# Working through a nanobody's interface with an mRNA interferase

The starting design is a 121-residue nanobody with no reliably predicted position on its target, an mRNA interferase from Curtobacterium sp. Leaf261. All structures and outcomes here are computed, not measured.

Target: MVIRRGDVHWARLTQTDGLVKRRPVLVVQADRFNRSRIGSVLVVPLTSNTAAGEYPGNVFVPSSVSGLARDSVVTTPEVRSLQRHEVDERIAELPLSLVRDVDRGLRLVLGL

Starting nanobody: QVQLVESGGGSVQAGGSLRLSCAASGYIDSIYIMAWFRQAPGKGDERVAVILTGDGITNYADSVKGRFTISQDNAKNTVYLQMNSLKPEDTALYYCASYNRDPFGRNRRNWGQGTQVTVSS

Residues are numbered sequentially along each chain, not by an antibody scheme. Each variant is made from the best design so far, the incumbent, and compared with it. CDR1, CDR2 and CDR3 are the nanobody's binding loops.

## N107T

The binder's Asn107, in CDR3, has no assignable contacts without a settled pose. After N107T, does the binder attach better?

Prediction: Yes, it attaches better, and this variant becomes the incumbent. Thr107 rests against the target's Gly53, and their backbones share a hydrogen bond. Asparagine has the same backbone, so threonine's less polar side chain may be what suits this spot.

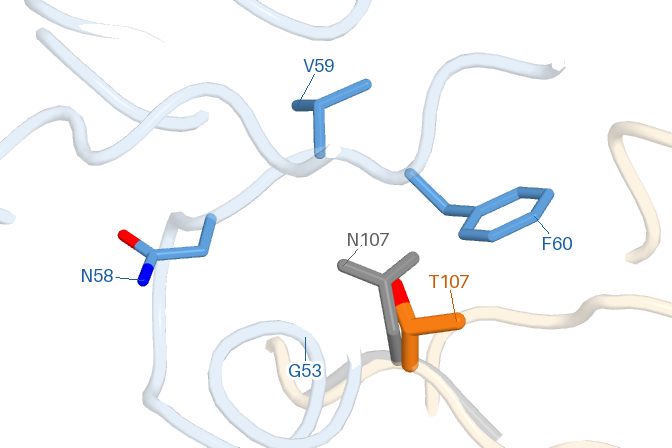
N107T, with the old side chain gray, the new one orange, and target residues Gly53, Asn58, Val59 and Phe60 blue. Here and below, any dashes link polar atoms that lie close in one sampled model; the text goes by what most predictions agree on, which may be fewer bonds.

## I33P

The binder's Ile33, in CDR1, lies against the target's Phe60 and Pro62. Should I33P bind worse than the incumbent?

Prediction: Yes, far worse, so Ile33 stays. The variant cannot be placed reliably. Proline restricts the backbone and lacks an amide hydrogen, so it may distort the loop.

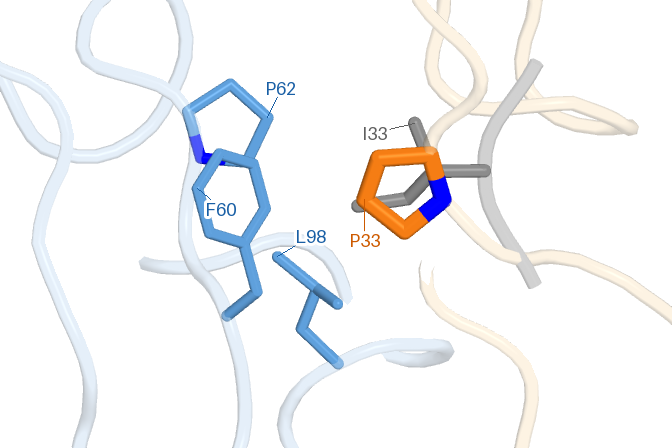
I33P beside the target's Phe60, Pro62 and Leu98.

## Y32R

The binder's Tyr32, also in CDR1, touches the target's Val59, Leu98 and Asp101 and hydrogen-bonds to its Phe60 backbone. Does Y32R give a better, worse or equivalent binder?

Prediction: Roughly equivalent, and the incumbent stands. Arg32 forms a salt bridge with target Asp101 but sits near the positive target Arg104. Elsewhere, binder Leu52 reaches target Val65 and binder Thr107 reaches target Phe60. These gains may just offset tyrosine's lost contacts.

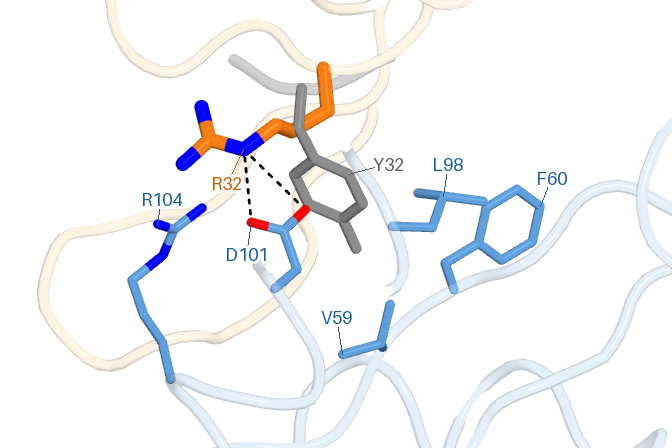
Y32R among the target's Val59, Phe60, Leu98, Asp101 and Arg104.

## Y32V/Y99G

This pair replaces the binder's Tyr32 along with its CDR3 Tyr99, which leans on the target's Phe60. Would Y32V/Y99G make the binder better?

Prediction: Probably not; it looks far worse, and both tyrosines stay. No dependable pose emerges. Removing two aromatic rings plausibly costs too much contact surface, though neither replacement can be blamed alone.

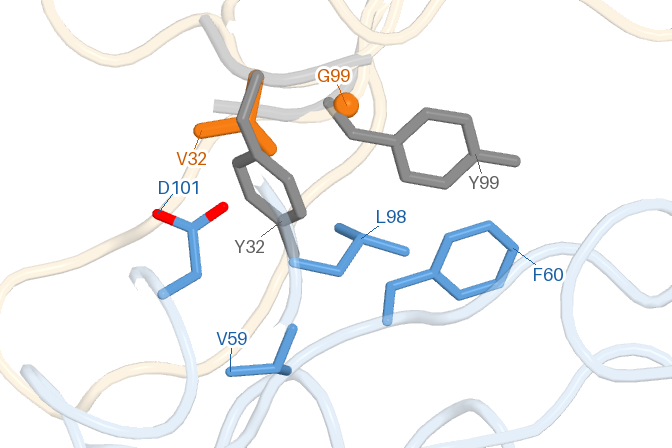
Y32V/Y99G laid onto the incumbent's pose, with the target's Val59, Phe60, Leu98 and Asp101.

## I57T/G105N

The binder's Ile57, in CDR2, touches target Pro95, while its CDR3 Gly105 shares a backbone hydrogen bond with target Gly57. How is binding affected by I57T/G105N?

Prediction: Very negatively, so neither is kept. The binder's position becomes uncertain. A weaker nonpolar contact at Pro95, a disturbed CDR3, or both could be responsible.

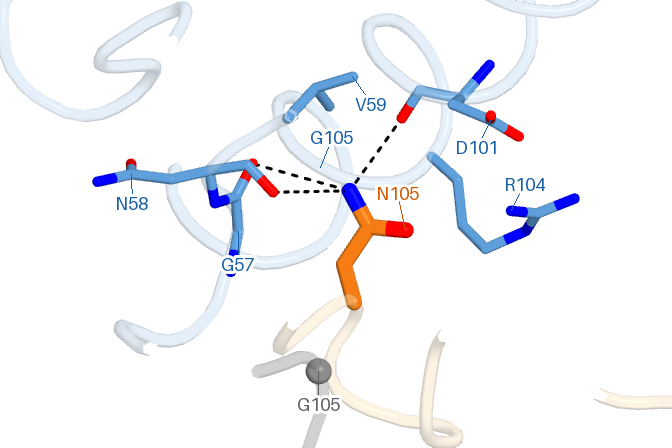
G105N near the target's Gly57, Asn58, Asp101 and Arg104.

## F104M

The binder's Phe104, in CDR3, only grazes the target's Pro56 and Leu108. Does the binder hold on better after F104M?

Prediction: No, about as before, and Phe104 stays. Methionine brushes the same residues just as lightly, which suggests that this side chain contributes little.

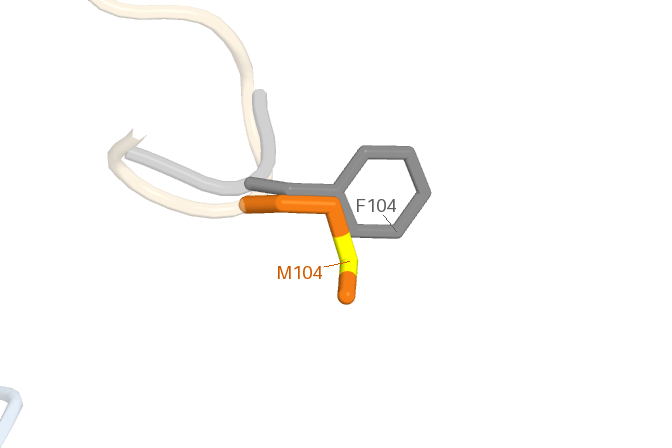
F104M, with no target residue close enough to draw.

## L52D/R109A

The binder's Leu52, in CDR2, nestles against the target's Pro95 and Leu98, while its CDR3 Arg109 makes no consistent contact. Should L52D/R109A bind worse than the incumbent?

Prediction: Yes, far worse, and the pair is dropped. The variant has no settled pose. A charge against nonpolar target residues is the likelier cause, although R109A is not tested separately.

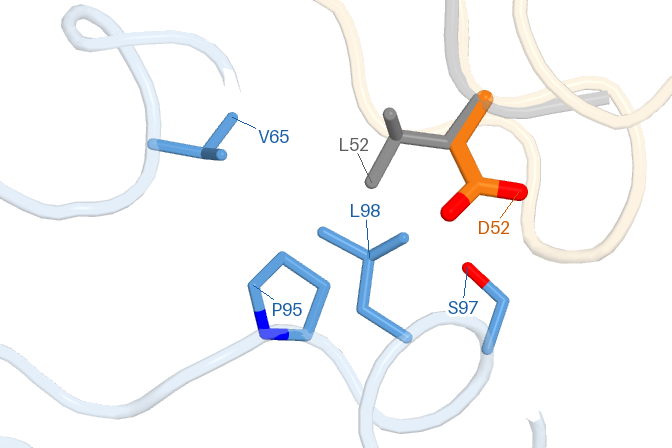
L52D laid onto the incumbent's pose, with the target's Val65, Pro95, Ser97 and Leu98.

## G105H

The binder's Gly105, with its backbone bond to target Gly57, now changes alone. Is G105H better, worse or equivalent?

Prediction: A worse binder, so glycine remains. Histidine's ring may fit poorly here, but there is no trustworthy pose to show why.

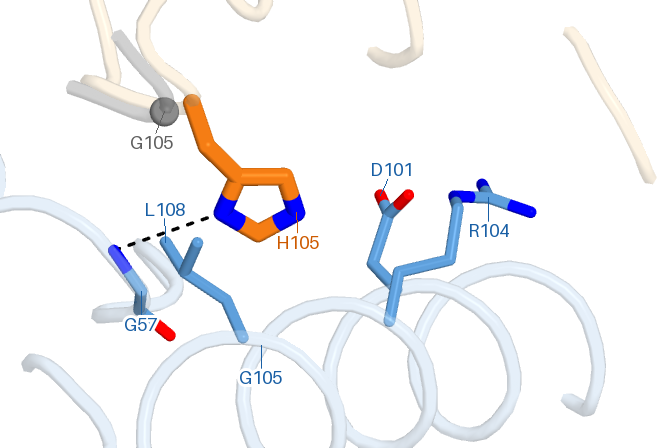
G105H near the target's Gly57, Asp101, Arg104 and Leu108.

## Y32R/G105L

The binder's Tyr32 still contacts target Val59, Phe60, Leu98 and Asp101, and its Gly105 still bonds to target Gly57. Would Y32R/G105L improve the binder?

Prediction: Probably, yes, and both replacements enter the incumbent. Arg32 pairs with target Asp101. Leu105 keeps the backbone bond and adds contact with Arg104 and Leu108 on a target helix. Binder Leu52 and Thr107 again reach target Val65 and Phe60, respectively. Since Y32R alone changes little, leucine probably supplies the gain, perhaps with help from Arg32.

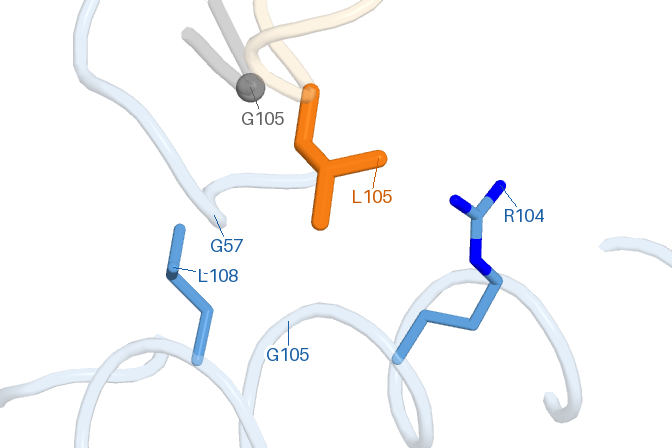
G105L with the target's Gly57, Arg104, Gly105 and Leu108.

## N59K

The binder's Asn59, in CDR2, touches the target's Ser64. How does N59K affect binding?

Prediction: Very positively, making this the new incumbent. Lys59 lies against both Ser64 and Val65 of the target. It forms no salt bridge, so the reach of its long hydrocarbon stem may matter more than its charge.

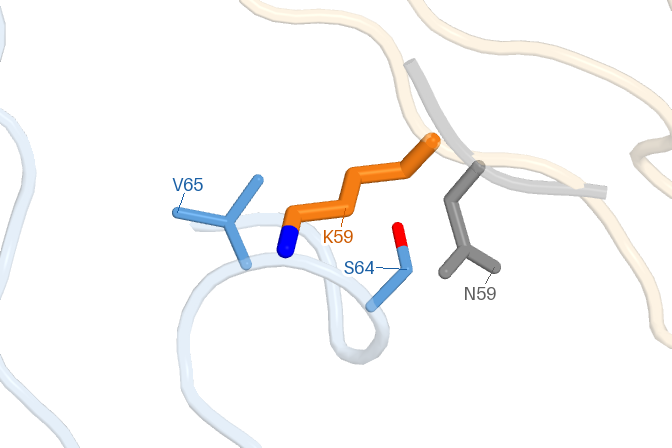
N59K beside the target's Ser64 and Val65.

## I33M/R101E

The binder's Ile33 touches target Phe60 and Pro62. Its CDR3 Arg101 rests on target Asp101, forming a salt bridge and a hydrogen bond to that residue's backbone. After I33M/R101E, does the binder attach better?

Prediction: No, far less well, and the incumbent stands. Met33 preserves isoleucine's contacts. Glu101 gains a salt bridge with target Arg104 but brings negative charge close to target Asp101. That repulsion is the likelier cause, though the replacements are not separated.

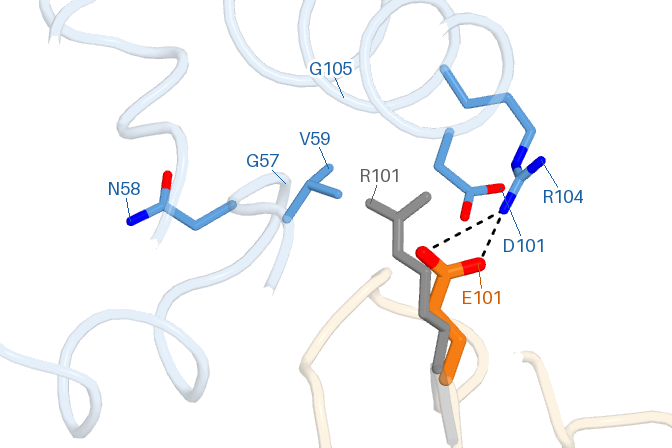
R101E near the target's Gly57, Asn58, Asp101 and Arg104.

## L52K

The binder's Leu52 now sits among the target's Val65, Pro95 and Leu98. Should L52K bind worse than the incumbent?

Prediction: Yes, much worse, so Leu52 stays. No reliable placement is found. Variants with either charge here lose their pose, suggesting that this target patch needs a nonpolar partner.

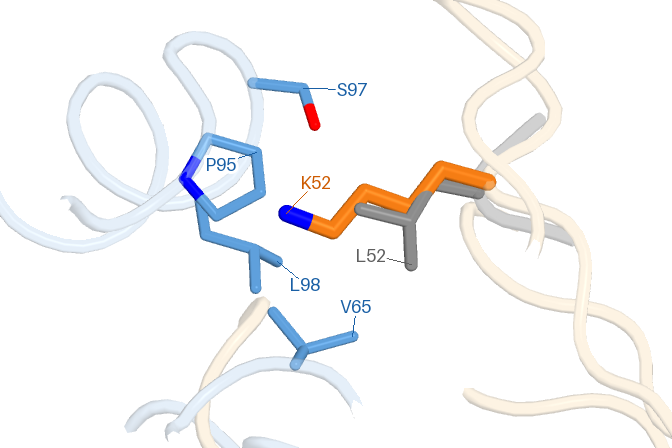
L52K laid onto the incumbent's pose, with the target's Val65, Pro95, Ser97 and Leu98.

## R101N/L105Q

The binder's Arg101 pairs with target Asp101, while its Leu105 meets target Gly57, Arg104 and Leu108. Is R101N/L105Q better, worse or equivalent?

Prediction: A far worse binder, which is set aside. Asn101 touches and hydrogen-bonds to target Asp101 but cannot form a salt bridge. Gln105 holds no lasting contact, even through its backbone. Binder Arg106 also leaves target Glu54 and Pro56, so CDR3 may shift more broadly. Either replacement could be responsible.

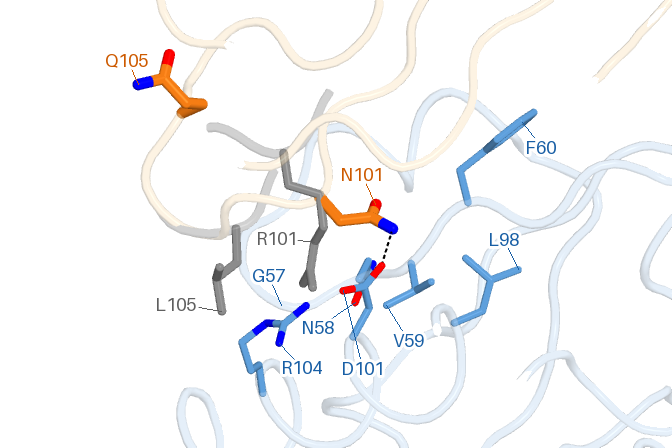
R101N/L105Q with the target's Gly57, Asn58, Phe60, Asp101 and Arg104.

## L105D

The binder's Leu105 bonds to target Gly57 and lies against target Arg104 and Leu108. Would L105D make the binder better?

Prediction: Probably not; it looks about unchanged, and leucine stays. Asp105 loses the Leu108 contact but keeps the other two. A nonpolar side chain therefore seems optional, provided the residue holds the backbone bond and reaches target Arg104.

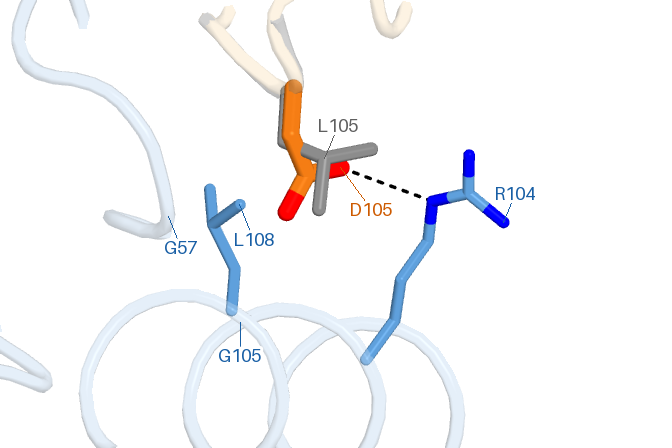
L105D with the target's Gly57, Arg104, Gly105 and Leu108.

## T107L

The binder's Thr107 touches target Gly53 and Phe60, with a backbone hydrogen bond to the former. How is binding affected by T107L?

Prediction: Positively, and Leu107 joins the incumbent. Its partners are the same, so the contacts alone do not explain the gain. A larger nonpolar side chain may cover target Phe60 more fully.

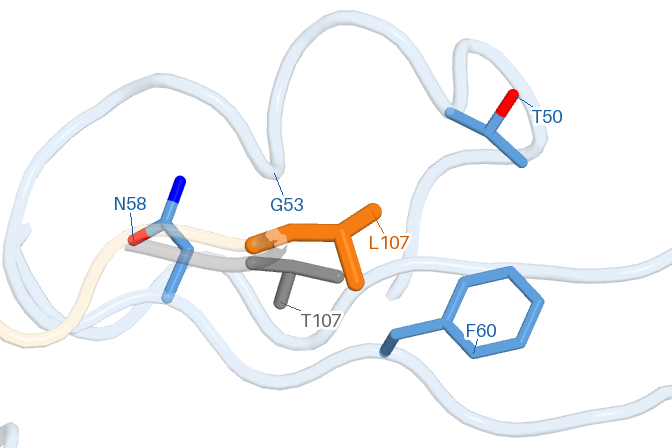
T107L among the target's Thr50, Gly53, Asn58 and Phe60.

## K59T/L107H

The binder's Lys59 spans target Ser64 and Val65, and its Leu107 meets target Gly53 and Phe60. Does the binder attach better after K59T/L107H?

Prediction: No, far less well, so neither is kept. Thr59 touches and hydrogen-bonds to target Ser64 but misses Val65, while His107 retains leucine's contacts. Shorter reach at binder position 59, greater polarity at 107, or both may explain the loss.

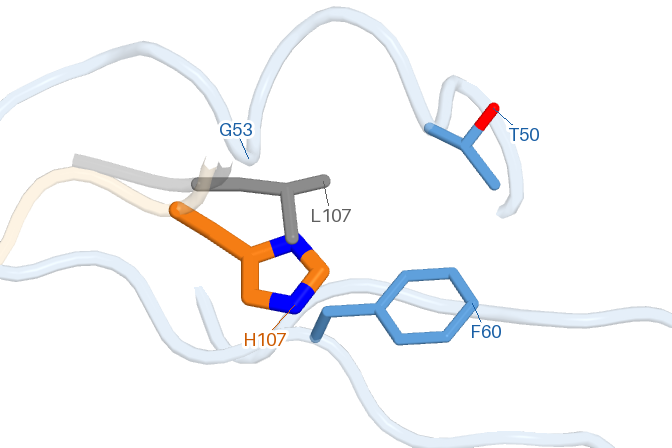
L107H beside the target's Thr50, Gly53 and Phe60.

## L107S

The binder's Leu107, against target Gly53 and Phe60, now changes alone. Should L107S bind worse than the incumbent?

Prediction: Yes, far worse, and leucine remains. Ser107 keeps the contact and backbone bond with target Gly53 but no longer reaches Phe60. This supports the inference that covering that ring matters.

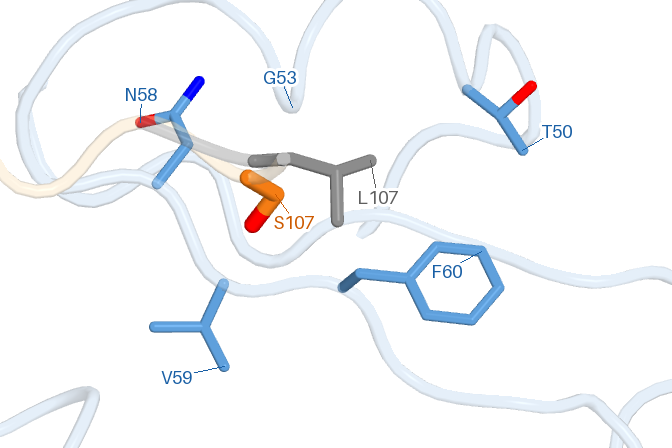
L107S among the target's Thr50, Gly53, Asn58, Val59 and Phe60.

## The resulting design and what the target favors

The best design overall carries Y32R/N59K/G105L/N107L. It has a confidently modelled interface and is predicted to bind far better than the start.

Final nanobody: QVQLVESGGGSVQAGGSLRLSCAASGYIDSIRIMAWFRQAPGKGDERVAVILTGDGITKYADSVKGRFTISQDNAKNTVYLQMNSLKPEDTALYYCASYNRDPFLRLRRNWGQGTQVTVSS

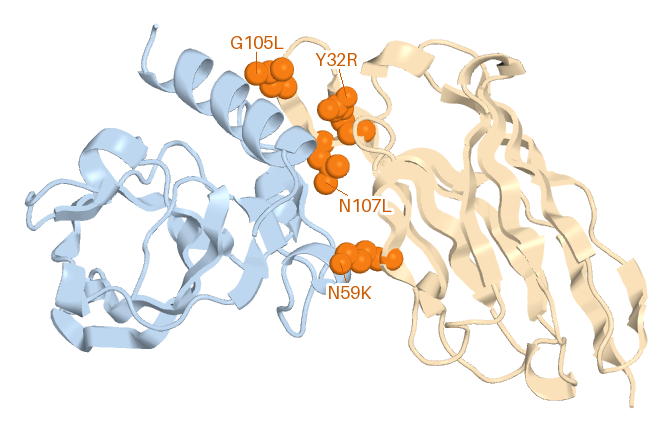
The final complex, with the target pale blue, the binder pale orange, and side chains that differ from the start as orange spheres.

The predictions favor nonpolar cover for the target's nonpolar patches. Binder Leu107 and Tyr99 meet target Phe60, binder Ile33 meets target Pro62, and binder Leu52 and Ile57 cover the patch around target Pro95 and Leu98. At binder position 59, they favor a long side chain, lysine, that reaches both Ser64 and Val65 of the target.

Near target Asp101, they favor arginine at binder position 101, which in the final model hydrogen-bonds to the target backbone while binder Arg32 supplies the salt bridge. Tyrosine serves about as well at 32 when compared directly. Binder positions 105 and 107 hold target Gly57 and Gly53 through backbone bonds, and 105 accepts leucine or aspartate against target Arg104. Binder Arg47, Asp55 and Arg106 also make contacts, but their importance is untested.

The predictions disfavor proline at binder position 33, charge at 52, histidine at 105 and a small polar residue at 107. On the weaker evidence of paired replacements, they also disfavor negative charge at 101 and small side chains at both 32 and 99.